The target is a ferredoxin from Chloroflexota, or possibly one domain of it.

Target sequence: MANRVLVGTSEEFPAGELKAVKVEGESIVVARVSSGVCAVKNKCAHLPLPLAGGKLEGDSIVCPWHNSKYEMCSGENQDWVAGLLGIKMPNWSRSLISFGKKPQPLTTYIVIEEDGKVYVEI

Starting nanobody, numbered sequentially along the chain: EVQLVESGGGLVQAGESLRLSCAASGSISEVLAGGWYRQPPGKQREGVAAIDFNGLILYAESVKGRFAISKANAKNTVYLQMNSLRPEDTAVYYCKVLDRYGAYWGQGTQVTVSS

The two are predicted to dock like this:
Amino acid sequence: MANRVLVGTSEEFPAGELKAVKVEGESIVVARVSSGVCAVKNKCAHLPLPLAGGKLEGDSIVCPWHNSKYEMCSGENQDWVAGLLGIKMPNWSRSLISFGKKPQPLTTYIVIEEDGKVYVEI
Amino acid sequence: EVQLVESGGGLVQAGESLRLSCAASGSISEVLAGGWYRQPPGKQREGVAAIDFNGLILYAESVKGRFAISKANAKNTVYLQMNSLRPEDTAVYYCKVLDRYGAYWGQGTQVTVSS
Repeated sequence: MANRVLVGTSEEFPAGELKAVKVEGESIVVARVSSGVCAVKNKCAHLPLPLAGGKLEGDSIVCPWHNSKYEMCSGENQDWVAGLLGIKMPNWSRSLISFGKKPQPLTTYIVIEEDGKVYVEI
Repeated sequence: EVQLVESGGGLVQAGESLRLSCAASGSISEVLAGGWYRQPPGKQREGVAAIDFNGLILYAESVKGRFAISKANAKNTVYLQMNSLRPEDTAVYYCKVLDRYGAYWGQGTQVTVSS
């Protein structure tokens, strides 16, 4: 059975910000996007490095390392190995930098927002 | 707490060189990636150069061949060698550093290149 874990108040998750939280040993990135509050594992699918230092672009999270882009609520990859620390990579070189990894989605978590509080299901 | 200290900025003449340093201290682990960004007067901040833990380096087109980024992991420091400086390189330069736990920004250092 999934456990519902309190991660903060609604006020702690303003739009436009990424917030890393720890939930039963898992590091999770939470953000408020147009459809509500969503959560993904704090681990880029390209390399096992944290996402929390990245940014939101609309409803998507951009990884701070090689700038892969993922839809926040579904985890769907929308762009793969697009750059380096925000400096855009030429399309012809992307396959070299991917290290042979194909696009993959992020792990997502169910988020519940009730009575001014935000919960994550593990 | 992680602190980044940029140094090496200043006023120089066109054609001269400067070397920027960004030293990370505090609760930082190993510097895995670093980058330099600049905000010219009246413009948005733009990327200049970046380097990652595999040695991948990218430069903005406007600085290729003139600027060189490097890092010294033993010192938790990222460098930007800026050669053949031009008045359009005038900006506040910021460093960004990533370690295994987060991303950190410096406060910026002014570089002014006069003709």

All structures and outcomes here were predicted by a model, and none was tested experimentally.

## Variant 1: I51V/D99G

In the starting design, the first parent, Ile51 (CDR2) grazed target Leu84 and Asp99 (CDR3) grazed target Trp65. Predicted affinity decreased. Val51 and Gly99 kept the same marginal contacts, which left the loss unexplained.

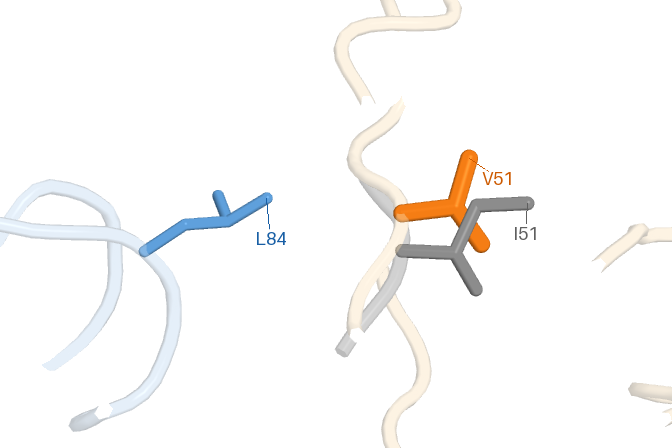
I51V beside target Leu84, with the old side chain gray, the new one orange and the target blue. The close-ups each come from a single predicted structure, whose polar contacts are dashed; only those that persist from model to model count as bonds in the text.

## Variant 2: N54D/L98D

Asn54 (CDR2) lay against target Phe99, and Leu98 (CDR3) against target Pro64, Trp65 and Leu85. The predicted effect was strongly negative, and the model could not place the binder reliably. Both replacements brought carboxylates to nonpolar surfaces, where shedding water was probably costly.

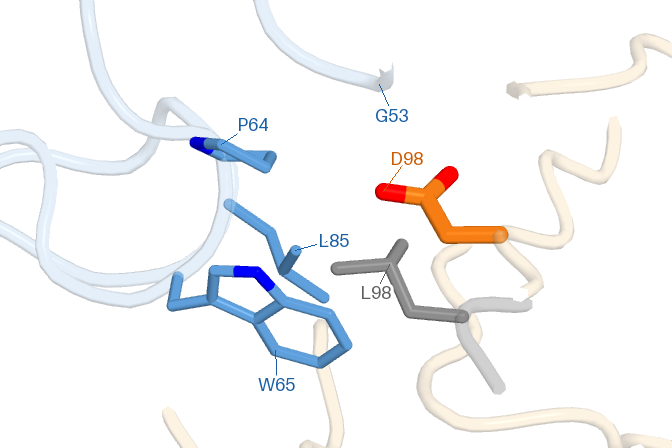
L98D with target Pro64, Trp65 and Leu85.

## Variant 3: L56M/D99N/Y101H

Leu56 (CDR2) rested on target Leu84 and Ile97, while Asp99 and Tyr101 (CDR3) skimmed target Trp65 and Pro50, respectively. Predicted affinity was essentially unchanged, and the parent stayed. Met56 kept Ile97 but lost Leu84, and Asn99 and His101 remained peripheral. Methionine's hydrophobic chain may have been a passable substitute here.

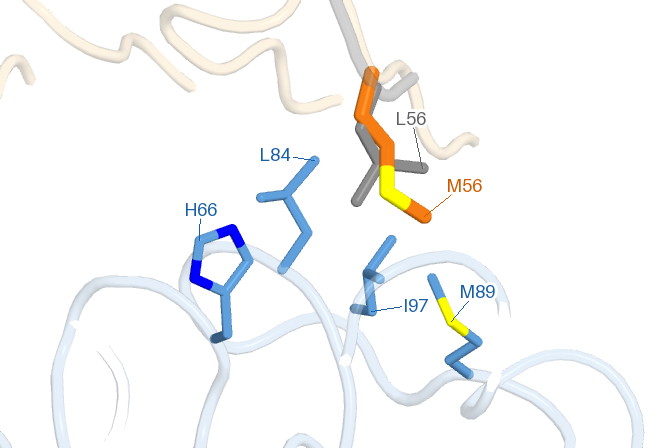
L56M with target Leu84, Met89 and Ile97.

## Variant 4: N54A/D99Q/A103F

Asn54 met target Phe99, Asp99 brushed target Trp65, and Ala103 (CDR3) sat against target Gly53. By the model, this variant was much less likely to bind, and it had no dependable pose. A phenyl ring may have crowded the backbone at Gly53, or Ala54 may have fallen short of Phe99, but neither replacement was tested alone.

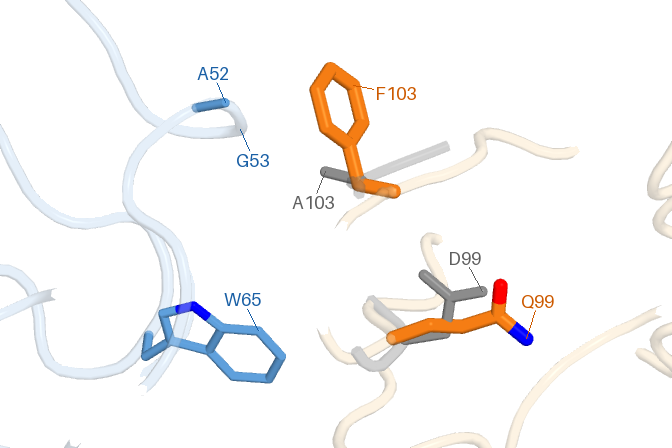
A103F and D99Q near target Gly53 and Trp65.

## Variant 5: D52K/L56G/Y59F

In CDR2, Asp52 hydrogen-bonded to target His66 and touched Leu84, Leu56 covered target Leu84 and Ile97, and Tyr59 grazed target Ile87. Predicted affinity fell sharply, leaving the binder's placement uncertain. Lysine removed a hydrogen-bond acceptor and glycine removed a hydrophobic side chain, and either loss could have been responsible.

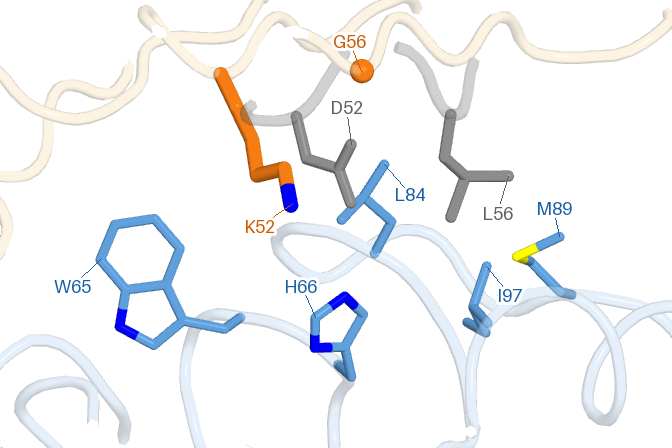
D52K and L56G with target His66, Leu84 and Ile97.

## Variant 6: D52E/N54L/K96R

Asp52 contacted target His66 and Leu84, Asn54 met target Phe99, and Lys96 (CDR3) only just reached target Gly53. The predicted effect was positive, and this variant became the parent.

Glu52 preserved the His66 hydrogen bond and the Leu84 contact, Leu54 lay against Phe99, and Arg96 formed a hydrogen bond to the Gly53 backbone. Leucine plausibly suited the aromatic ring better than an amide, and arginine offered longer reach, though the credit could not be divided.

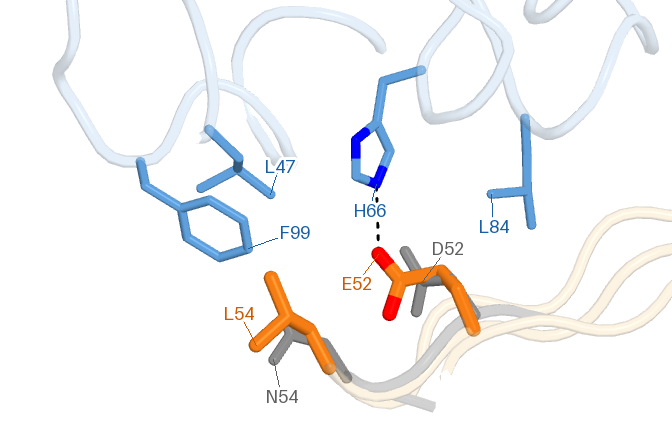
D52E and N54L with target His66, Leu84 and Phe99.

## Variant 7: Y101D

Tyr101 made only glancing contact with target Pro50. The predicted effect was neutral, so the parent was retained. Asp101 was equally peripheral, and probably exposed enough to water to tolerate a charge.

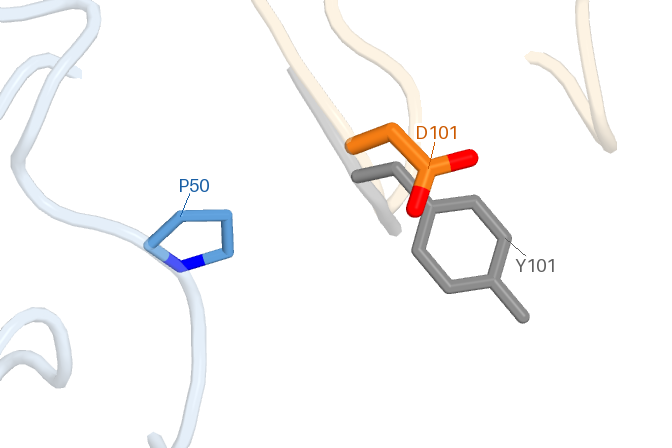
Y101D beside target Pro50.

## Variant 8: A33V/R100L

Ala33 (CDR1) sat against target Trp65 and Leu85, and Arg100 (CDR3) skimmed target Leu49 and Pro50. Predicted affinity increased, and both replacements were carried into the new parent.

Val33 added target Leu84 to its contacts, while Leu100 stayed marginal. Elsewhere, binder Tyr37 settled against target Leu85, Phe53 against His66 and Leu54 against Ile97, although binder Leu58 lost target Gly83 and Leu98 lost Leu85. Valine's extra methyl groups may have filled a hydrophobic gap, but a contribution from Leu100 remained possible.

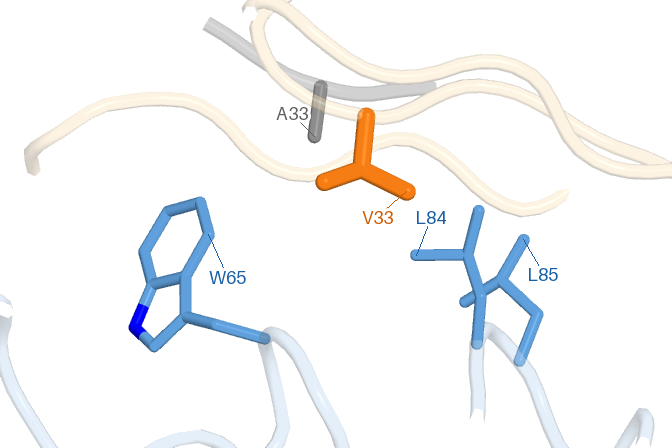
A33V with target Trp65, Leu84 and Leu85.

## Variant 9: A50I/F53V

In CDR2, Ala50 fitted against target Leu84 and Leu85, and Phe53 spanned target Leu47, Leu49 and His66. The model judged the variant far less likely to bind and found no trustworthy arrangement. Isoleucine may have been too bulky for the space beside the leucines, or valine too small to replace the ring.

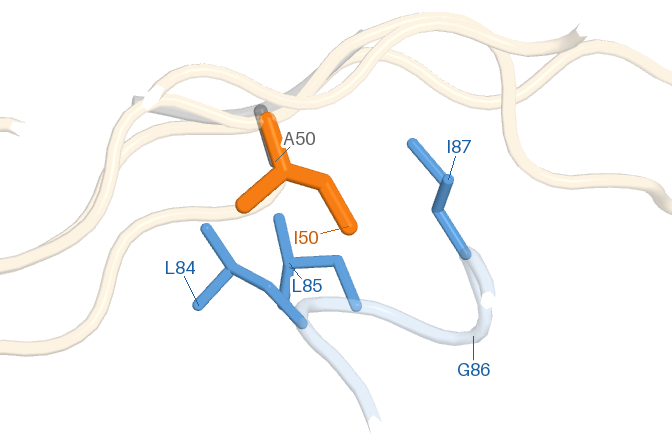
A50I near target Leu84 and Leu85, with the variant laid onto the parent's pose.

## Variant 10: L56I/L58T/Y59N

Leu56 touched target Leu84, Met89 and Ile97. Leu58 (CDR2) lay across target Leu84, Ile87, Met89 and Pro90, and Tyr59 brushed Ile87. A large drop in predicted affinity followed, with no reliable pose. The shorter, more polar Thr58 probably covered this hydrophobic stretch poorly, though the altered branching at 56 or the loss of the tyrosine could also have mattered.

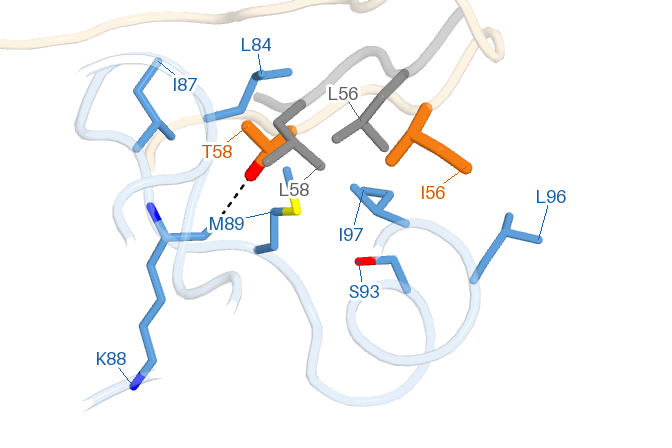
L58T and L56I with target Leu84, Ile87, Met89 and Ile97.

## Variant 11: Y59F

Tyr59 lay at the fringe, near target Ile87. Predicted affinity held about steady, and the parent stayed. Phe59 made the same light contact, so the hydroxyl appeared dispensable. This suggested that the loss in variant 5 came from D52K, L56G or both.

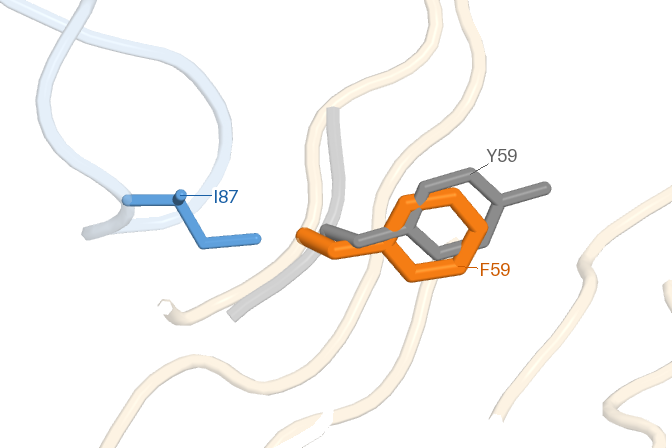
Y59F beside target Ile87.

## Variant 12: A50L/F53L/L98H

Ala50 adjoined target Leu84 and Leu85, Phe53 covered target Leu47, Leu49 and His66, and Leu98 rested on target Pro64 and Trp65. The predicted effect was severely negative, and the complex could not be modelled with confidence. As in variant 9, position 50 grew while 53 lost its ring, and as in variant 2, position 98 became more polar. Any of these could have spoiled the fit.

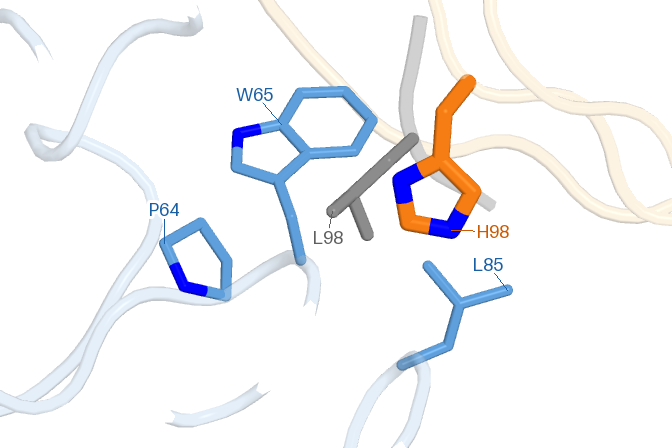
L98H with target Pro64, Trp65 and Leu85.

## Variant 13: L56E

Leu56 nestled among target Leu84, Met89 and Ile97. With this single replacement, the binder became much less likely to bind, by the model, and had no well-defined pose. The likely cause was a charge placed in a hydrophobic patch that could not replace its lost water.

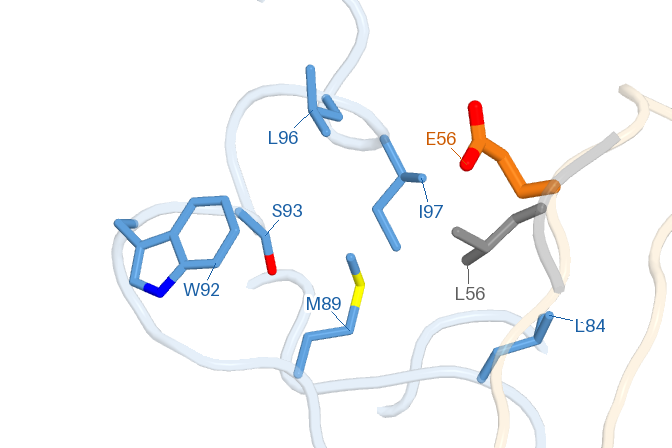
L56E with target Leu84, Met89, Trp92 and Ile97.

## Variant 14: D99E

Asp99 was only in faint contact with target Trp65. Predicted affinity rose, making this variant the parent. Glu99 was just as marginal, but neighboring Leu100 and Tyr101 now lay against target Pro50. The benefit was probably indirect, with the longer acidic side chain changing how CDR3 sat.

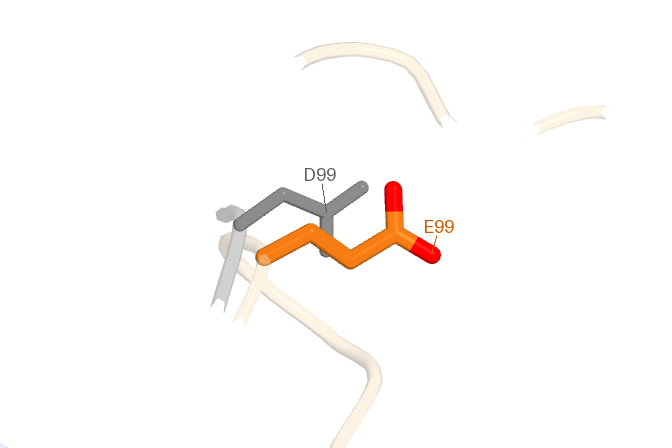
D99E, with no target residue close enough to be drawn.

## Variant 15: V33A/E52D

These replacements restored starting residues. Val33 touched target Trp65, Leu84 and Leu85, while Glu52 hydrogen-bonded to target His66 and touched Leu84. The predicted effect was negative.

Asp52 kept its position's contacts, but Ala33 lost Leu84, and the packing that binder Tyr37, Phe53 and Leu54 had gained in variant 8 disappeared. Binder Leu98 regained target Leu85, and Arg96 recovered a Gly53 hydrogen bond that had lapsed in the parent. The near mirror image of variant 8 suggested that Val33 supported the surrounding fit, although E52D was not separated from it.

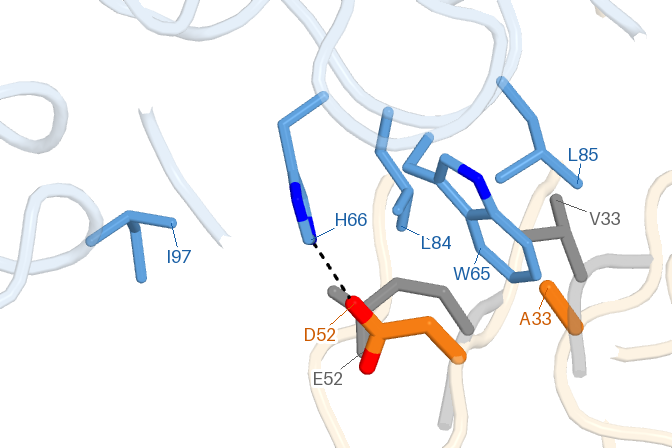
V33A and E52D with target Trp65, His66, Leu84 and Leu85.

## Variant 16: L56M/Y59F/E99D

Leu56 contacted target Leu84, Met89 and Ile97, Tyr59 grazed target Ile87, and Glu99 grazed target Trp65. By the model, the variant was less likely to bind. Met56 lost Leu84, Phe59 and Asp99 stayed marginal, and binder Tyr101 slipped off target Pro50. Because L56M and Y59F had each appeared in neutral variants, undoing D99E was the likeliest cause.

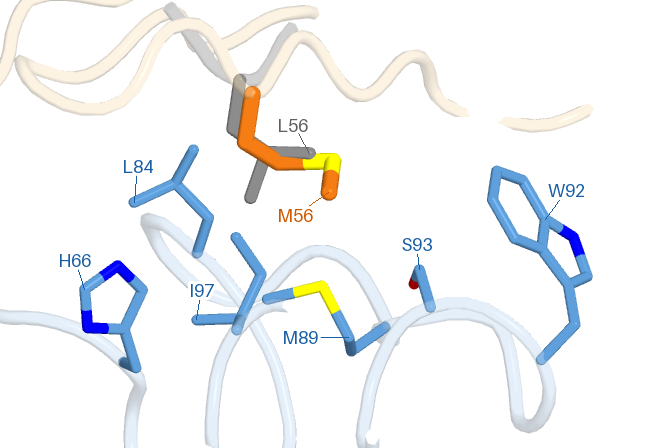
L56M with target Leu84, Met89 and Ile97.

## What the target wants from a binder

Variant 14 was the best design, carrying A33V/D52E/N54L/K96R/D99E/R100L. Its predicted affinity was far above that of the starting nanobody, with moderate confidence in the modelled interface.

Final sequence: EVQLVESGGGLVQAGESLRLSCAASGSISEVLVGGWYRQPPGKQREGVAAIEFLGLILYAESVKGRFAISKANAKNTVYLQMNSLRPEDTAVYYCRVLELYGAYWGQGTQVTVSS

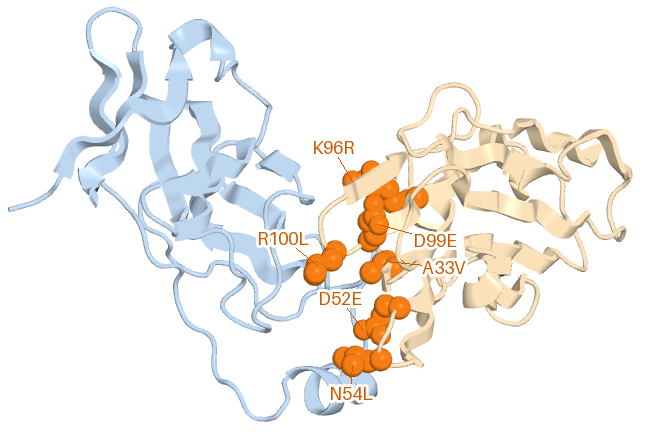
The final complex, with the target pale blue, the binder pale orange and side chains that differ from the start as orange spheres.

The predictions favored closely fitted hydrophobic side chains over the target's loops. Binder Val33 and a small Ala50 met target Leu84 and Leu85, while Leu54, Leu56 and Leu58 covered the stretch from Leu84 to Phe99. Binder Leu32, Val33 and Leu98 surrounded target Trp65, and aromatic Phe53 covered target Leu47, Leu49 and His66.

The favored polar contacts were an acid at binder position 52 for target His66, and a hydrogen bond from framework Tyr37 to the target Leu85 backbone. Binder Arg96 ended up against Leu85. Glutamate was preferred to aspartate at binder position 99, apparently by bringing Leu100 and Tyr101 onto target Pro50, while 59 and 101 tolerated some substitution.

The predictions argued most directly against a negative charge at binder position 56. On evidence from combined replacements only, they also disfavored bulk at 50 or 103, lysine at 52, loss of the ring at 53, aspartate or alanine at 54, glycine or isoleucine at 56, and polar side chains at 58 or 98.